# Minibinder substitutions at the ArdA interface

The target was the antirestriction protein ArdA from Megamonas.

Target sequence: MKDLYVRVYLTNMRKYNEGQLIGGWVDVSTDTDWSKELKNFCRIGIGKDDTFGEEYFISDYETNINYLNISEYTTISELENIAEFLEFVNQNYLQDIANELIEAIGDMDIDRLTELLENEKYIYIADAGDDEKLGEYIIENNELYSSLSDDIKRYLDREAIGRDYCINNGGIYQSGNYIELLG

Starting minibinder sequence: MSKRRVLFLTQSQEVDSEEKEKKVKAFLEEIAEKYRAKGYIAKIRRYIDKKGKANLKLSVYKIVEEE

Predicted structure:
Amino acid sequence: MKDLYVRVYLTNMRKYNEGQLIGGWVDVSTDTDWSKELKNFCRIGIGKDDTFGEEYFISDYETNINYLNISEYTTISELENIAEFLEFVNQNYLQDIANELIEAIGDMDIDRLTELLENEKYIYIADAGDDEKLGEYIIENNELYSSLSDDIKRYLDREAIGRDYCINNGGIYQSGNYIELLG
Amino acid sequence: MSKRRVLFLTQSQEVDSEEKEKKVKAFLEEIAEKYRAKGYIAKIRRYIDKKGKANLKLSVYKIVEEE
């Protein structure tokens, strides 16, 4: 998985209303100088009466993040929050688990995702994508079962153990894995 | 150029007494040592779950470089 990224196309609103598509692609990053980019593409900051929100809009975006919603009126402050999230995830090498959590939540909730990721408030078990596989992991990796002989473990109902664990903990199966949110 | 965590597993076990916590921690440390010997990063953390009960959590992952 590559770094998480977002790019937006800043469109000059005046030119658009005049029938011209003038603007440019800008990376959403903590290094982005938004005043400079708005000046370059939308002529915001030239003269006394310019503002960020009145002379541009976002006409397109590109991302590898599911459930991200960027609208024509998404603010620079919101883009800066997104940029900080991308930096946090990419610098901590959390791209894979971030994608799993975003999918499990079904929403790009930056504050919640940051809390879950920063404090490791999740359970993830690779290749435990159904009750039987989850049950097998539990039997092999939970101290409750460690005192049982292999002869006894062989006869345990893996599907029932996994189903019970999944239901009791509110987990889900996603993309062949078991996911549980702890916050 | 980019690095990412390949998450292998996390798991938690409820620890409802000091005796259980010591037993579970020793068990998880043994597992963690086996994964560390294979080149994985393994960490054990304590947390309080939604029901107010203490748990020990093992996390196992590897950092890989990809282009």
């Amino acid at each position: 998985m590559k770094d998480l990224y977002v790019r937006v196309y800043l469109t000059n609103m005046r030119k658009y209303n005049e029938g011209q598509l003038i603007g440019g692609w800008v990376d959403v990053s903590t290094d982005t100088d938004w005043s400079k980019e708005l000046k370059n593409f939308c002529r915001i900051g030239i003269g006394k009466d310019d503002t960020f929100g009145e002379e541009y809009f976002i006409s397109d975006y590109e991302t590898n993040i599911n459930y991200l919603n960027i609208s024509e009126y998404t603010t620079i402050s919101e883009l800066e929050n997104i940029a900080e999230f991308l930096e946090f995830v990419n610098q901590n090498y959390l791209q894979d688990i971030a994608n799993e959590l975003i999918e499990a939540i079904g929403d790009m909730d930056i504050d919640r995702l940051t809390e879950l990721l920063e404090n490791e408030k999740y359970i993830y078990i690779a290749d435990a994508g159904d009750d039987e596989k989850l049950g097998e992991y539990i039997i092999e990796n939970n101290e409750l079962y460690s005192s049982l002989s292999d002869d006894i473990k062989r006869y345990l109902d893996r599907e029932a153990i996994g189903r019970d664990y999944c239901i009791n903990n509110g987990g889900i199966y996603q993309s062949g894995n078991y996911i549980e949110l702890l916050g | 150029m980019s690095k990412r965590r390949v998450l292998f597993l996390t798991q938690s076990q409820e620890v409802d007494s000091e005796e259980k916590e010591k037993k579970v921690k020793a068990f998880l440390e043994e597992i963690a040592e086996k994964y560390r010997a294979k080149g994985y990063i393994a960490k054990i953390r304590r947390y309080i779950d939604k029901k107010g009960k203490a748990n020990l959590k093992l996390s196992v992952y590897k950092i890989v470089e990809e282009e």

All structures and changes in binding described here were computed predictions, not measurements.

## The first strand near target N141 and I123

Q11M, in the binder's first strand, lowered predicted affinity relative to the starting design, which remained the template. The glutamine had rested against target N141 and hydrogen-bonded to its backbone. Methionine may have given up that bond for too little in return, but the mutant could not be placed reliably.

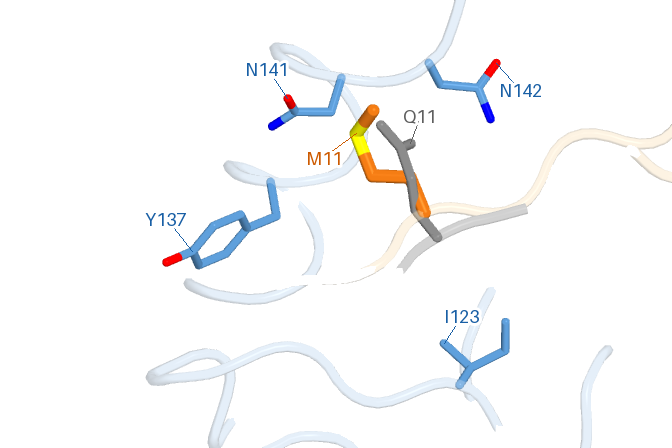
Q11M laid onto the earlier design's pose, with the old side chain gray, the new one orange and target I123, Y137, N141 and N142 blue. Here and below, any dashes link polar atoms that lie close in one sampled model; only those that persist from model to model count as bonds in the text.

The predicted effect of Q11L was also negative. Leucine's branched hydrocarbon side chain could not make the bond to target N141 either, and no dependable pose emerged to show what it did instead.

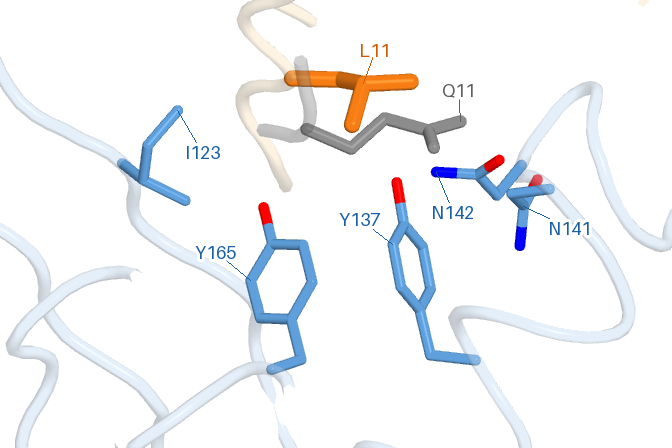
Q11L with target I123, Y137, N141, N142 and Y165.

With S12A, predicted affinity rose, and this mutant became the template. Both serine and alanine only grazed target I123 and Y165, while binder R45 lost a hydrogen bond to the backbone of target N119. These contacts did not explain the gain.

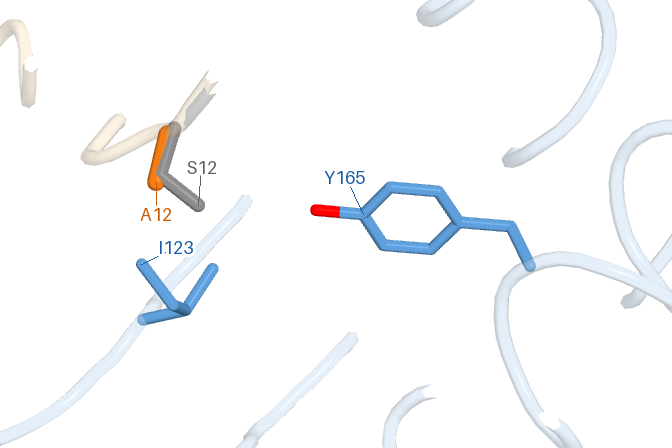
S12A beside target I123 and Y165.

## The first strand from target I97 to E143

Combining L7I and Q13I made predicted affinity fall sharply. Binder L7 had packed against target I97 and Y124, and Q13 had hydrogen-bonded to the backbone of target N141 and E143. Isoleucine changed the shape of one side chain and removed the amide of the other, but without a trustworthy pose or separate mutants, neither could be singled out.

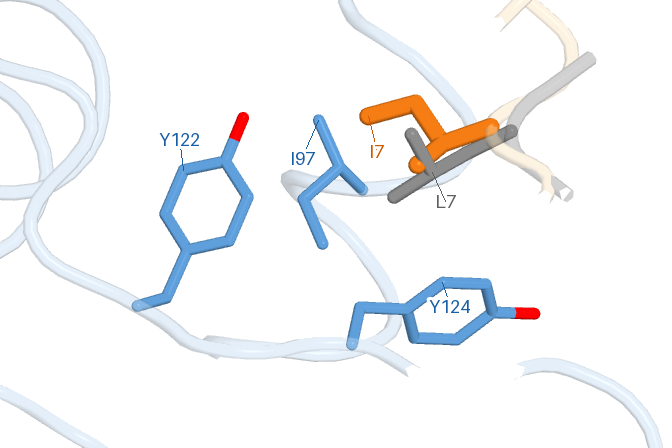
L7I with target I97, Y122 and Y124.

Q11E had a strongly negative predicted effect. In this template, the glutamine hydrogen-bonded to target Y137 and the backbone of N141. Glutamate has a similar shape, but it lacks the amide's hydrogen-bond donor, and its charge may have suited this acidic target poorly. The mutant's placement was uncertain.

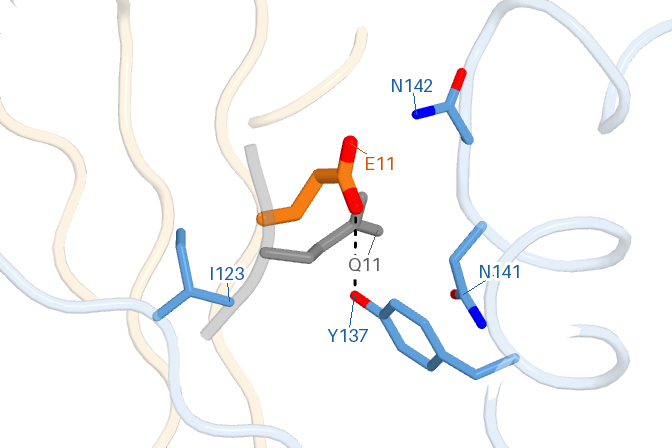
Q11E with target I123, Y137, N141 and N142.

L7Y raised predicted affinity and was carried forward. Tyrosine kept leucine's packing against target I97 and Y124, and added both packing and a hydrogen bond with Y122. A ring tipped with a hydroxyl appeared to suit this hydrophobic patch with polar groups at its edge.

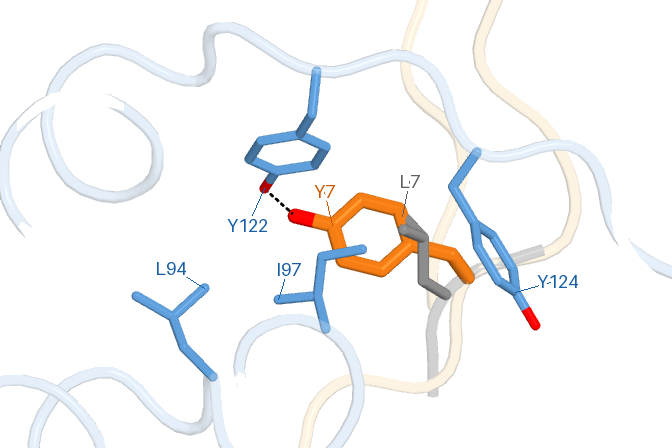
L7Y among target L94, I97, Y122 and Y124.

## The strand and helix facing target Y137 to S146

Together, L9F and K23R had a positive predicted effect, and both entered the template. On the first strand, L9 had contacted target Y137, whereas F9 also reached I125. On the binder's helix, K23 had only brushed target E143, whereas R23 formed a salt bridge with it. Binder F8 also gained a backbone hydrogen bond to target A126, although some contacts elsewhere lapsed. This mutant alone could not apportion the credit.

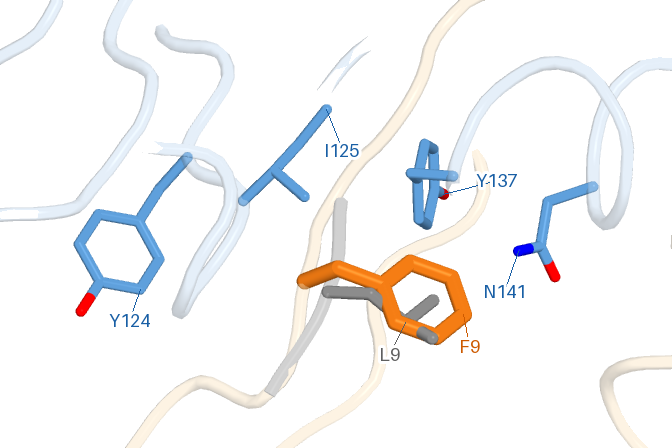
L9F with target Y124, I125, Y137 and N141.

Predicted affinity fell steeply with F27W. From the binder's helix, phenylalanine had lain across target N141, N142, E143 and S146, but tryptophan kept only E143 and S146. Binder Q13 also lost its bond to the N141 backbone. The larger ring probably fitted this surface poorly and disturbed its neighbours.

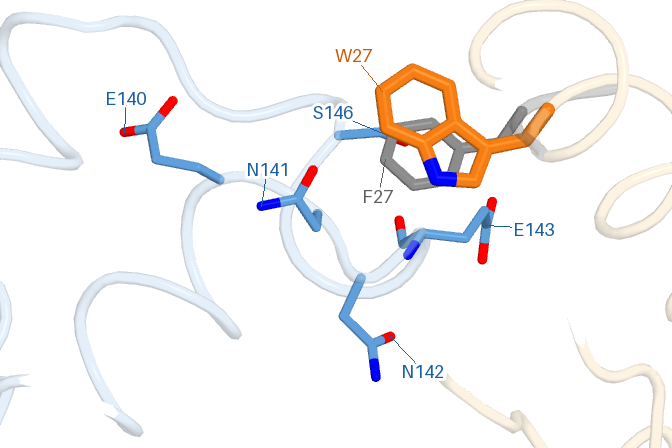
F27W against target E140, N141, N142, E143 and S146.

The mutant carrying Q13N and E66Y showed a large drop in predicted affinity. Asparagine, one carbon shorter than glutamine, lost the bonds to the backbone of target N141 and E143. On the binder's third strand, Y66 turned a marginal contact with target M1 and K2 into packing and hydrogen bonds. Lost reach at position 13 seemed the likelier cause, though it was not isolated.

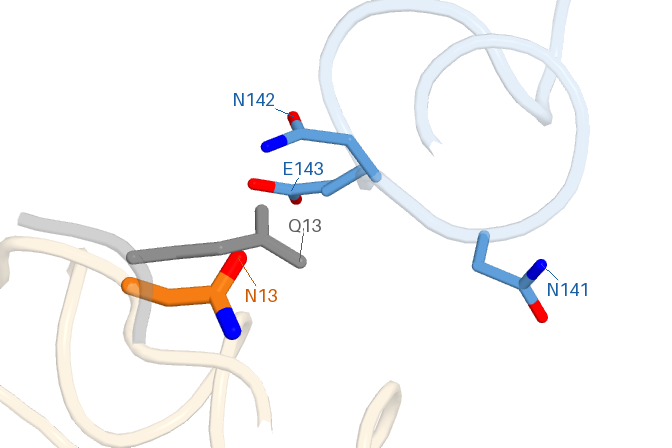
Q13N beside target N141, N142 and E143.

F9L, which restored the original leucine while keeping R23, had a strongly negative predicted effect. Leucine still touched target Y137 but no longer reached I125, and binder Q13 lost its bond to target N141. This isolated the value of F9, whose ring presumably helped by spanning both hydrophobic side chains.

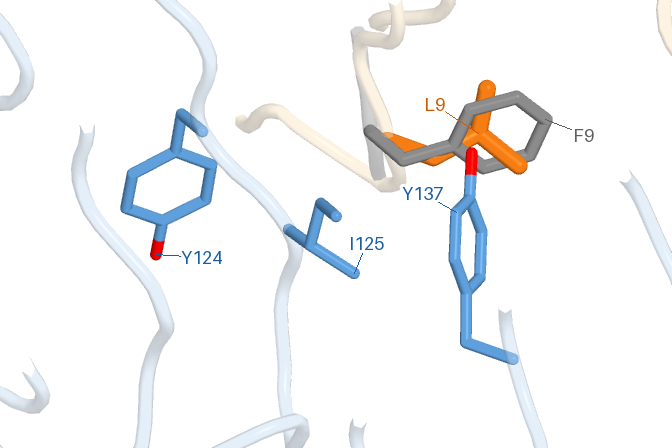
F9L with target Y124, I125 and Y137.

## The binder's N-terminal end near target Y93 and D96

R4G with K50E lowered predicted affinity. Binder R4 had packed against target M1 and formed a salt bridge with D96, neither of which glycine preserved. In a binder loop, K50 had rested on target G183, whereas E50 made only glancing contact. The lost charge pair, a more flexible strand or an acid near the target's C-terminus could each have contributed.

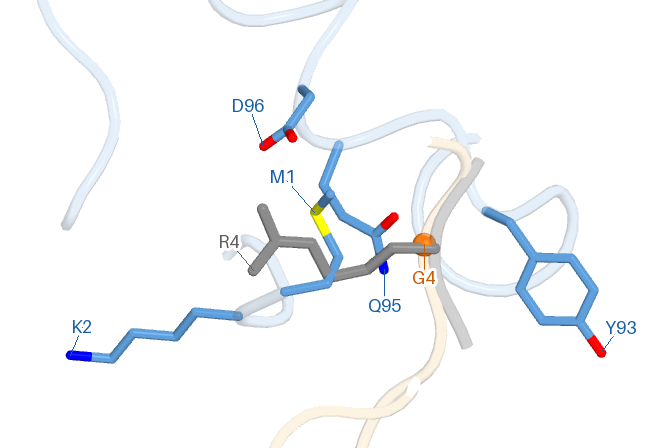
R4G with target M1, K2, Y93, Q95 and D96.

K3L left predicted affinity essentially unchanged and was not adopted. Like lysine, leucine lay against target Y93 and hydrogen-bonded to Q95 through its own backbone, suggesting that the positive charge was dispensable here.

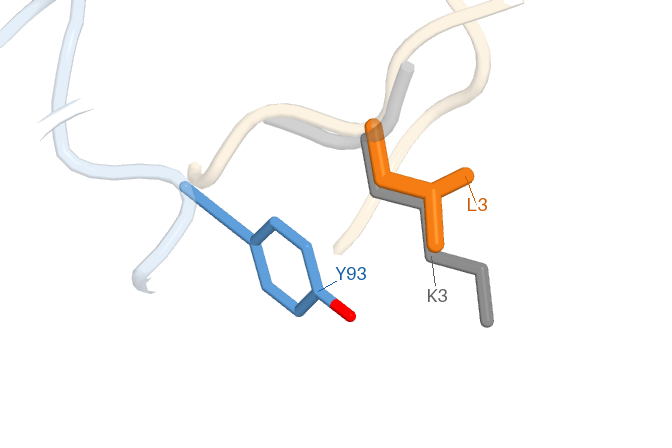
K3L beside target Y93.

## Around target I123, Y137 and E143

For F9Y paired with Q11N, the predicted effect was negative. Binder Y9 retained the packing against target I125 and Y137, but its hydroxyl gained no bond to the target. The shorter N11 still bonded to the backbone of target N141, yet lost glutamine's packing and hydrogen bond with Y137. Either that loss or the added hydroxyl could have been responsible.

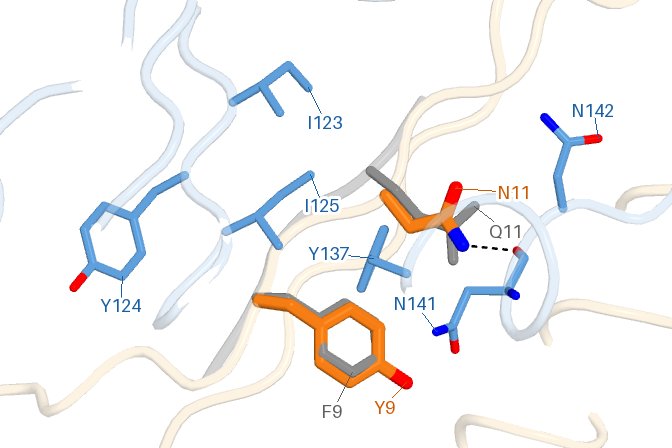
F9Y and Q11N with target I123, Y124, I125, Y137, N141 and N142.

Q11F and K57M together raised predicted affinity, and the pair joined the template. Binder F11 exchanged glutamine's hydrogen bonds for broad packing against target I125, Y137, I138, N141, N142 and Y165. On the third strand, M57 lost lysine's bonds to the backbone of target E120 and Y122, while binder Y7 and R45 gained bonds to E120. The ring may have filled space that methionine and leucine at position 11 could not, although its contribution was never separated from that of K57M.

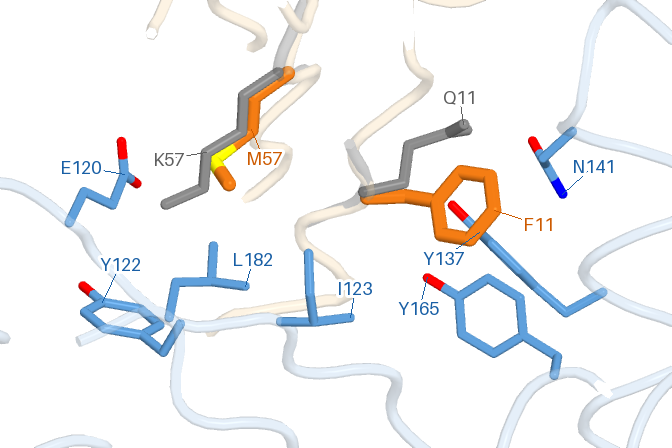
Q11F and K57M with target E120, Y122, I123, Y137, N141, Y165 and L182.

Q13R sent predicted affinity sharply down. Arginine formed a salt bridge with target E143 and packed against L144, but gave up glutamine's bonds to the target backbone. Binder F11 also lost contact with target I125 and I138. The new charge pair apparently could not replace a well-positioned amide.

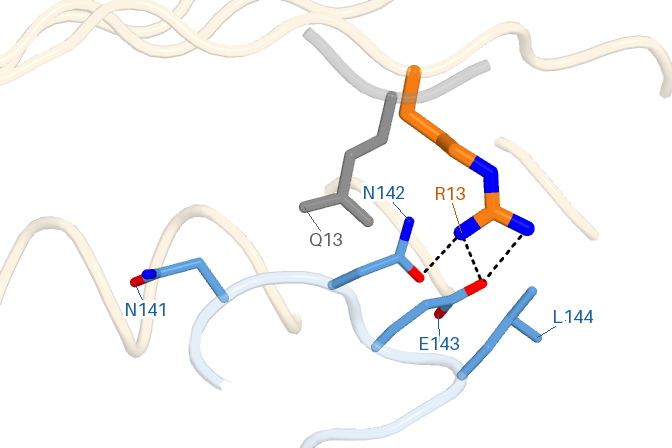
Q13R with target N141, N142, E143 and L144.

## The third strand near the target's N-terminus

The predicted effect of E66D was neutral, so the template kept glutamate. E66 had scarcely met target M1, while aspartate packed against K2. This peripheral contact seemed to matter little.

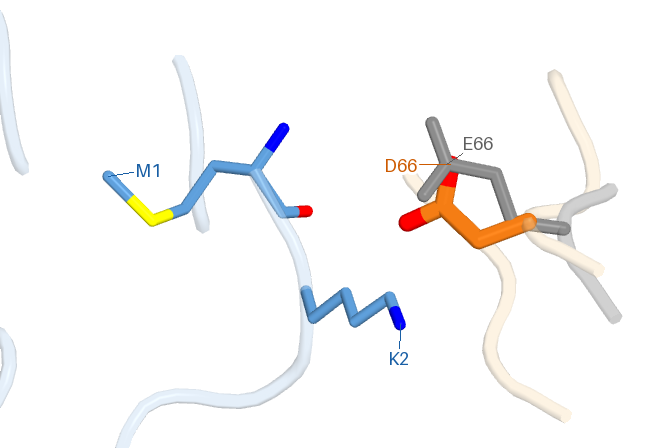
E66D beside target M1 and K2.

## The patches at target Y93, S146 and Y122

K3L combined with F27Q produced a large fall in predicted affinity, and the complex could not be modelled with confidence. Binder K3 had contacted target Y93 and Q95, and F27 had covered N141 to E143 and S146. Because K3L alone had been neutral on an earlier template, losing the phenylalanine ring was the more probable cause.

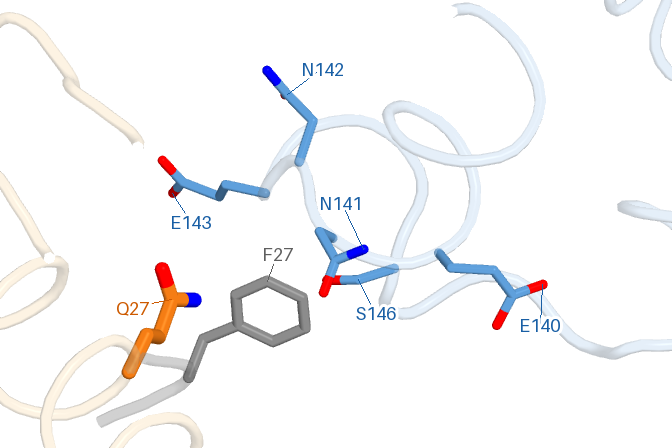
F27Q with target E140, N141, N142, E143 and S146.

With K3E and Y7K, the predicted effect was strongly negative. Binder E3 made no lasting contact where lysine had met target Y93 and Q95. Nearby, binder R4 lost its salt bridge to target D96, and R5 its backbone pairing with Y93. Binder K7 formed a salt bridge with target E120 and held on to Y122, but abandoned I97 and Y124. Either set of losses could have accounted for the fall.

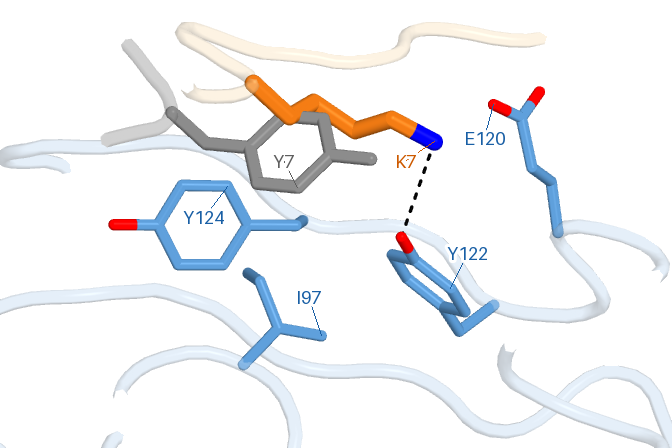
Y7K with target I97, E120, Y122 and Y124.

## The whole interface

The best design was the template formed by Q11F and K57M, which also carried S12A, L7Y, L9F and K23R. Its predicted affinity was far above that of the starting design, and its interface was modelled with confidence.

Final sequence: MSKRRVYFFTFAQEVDSEEKEKRVKAFLEEIAEKYRAKGYIAKIRRYIDKKGKANLMLSVYKIVEEE

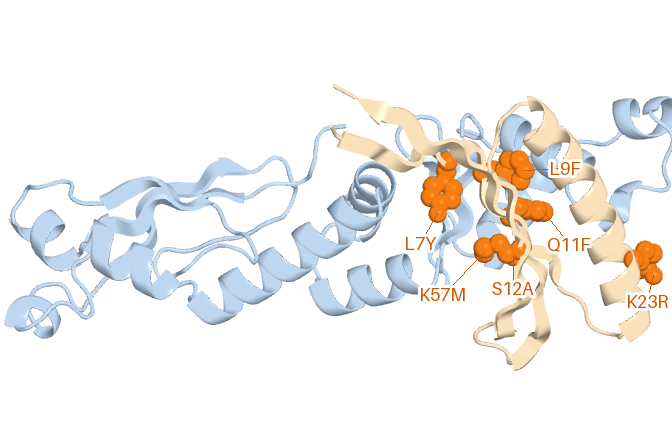
The final complex, with the target pale blue, the binder pale orange and side chains that differ from the start shown as orange spheres.

The predictions favored a binder whose first strand paired with the target backbone, through R5 to target Y93, F8 to A126 and T10 to Y124, and presented aromatic side chains along the way. Tyrosine suited binder position 7, against target I97, Y122 and Y124, and phenylalanine suited position 9, across I125 and Y137. Phenylalanine at 11 was favored in combination with M57, and alanine was preferred to serine at 12 for no evident reason.

Around target N141 to S146, the models preferred glutamine at binder position 13, to reach the backbone, and phenylalanine at 27. Binder R4, R23 and R45 paired with target D96, E143 and E120, respectively, though none was varied alone. Leucine at 3 and aspartate at 66 were tolerated.

The predictions argued against methionine, leucine or glutamate at 11, a return to leucine at 9, and a larger ring at 27. Every mutant that replaced Q13 or F27 fared much worse, as did those that gained a salt bridge while sacrificing aromatic packing or hydrogen bonds to the target backbone.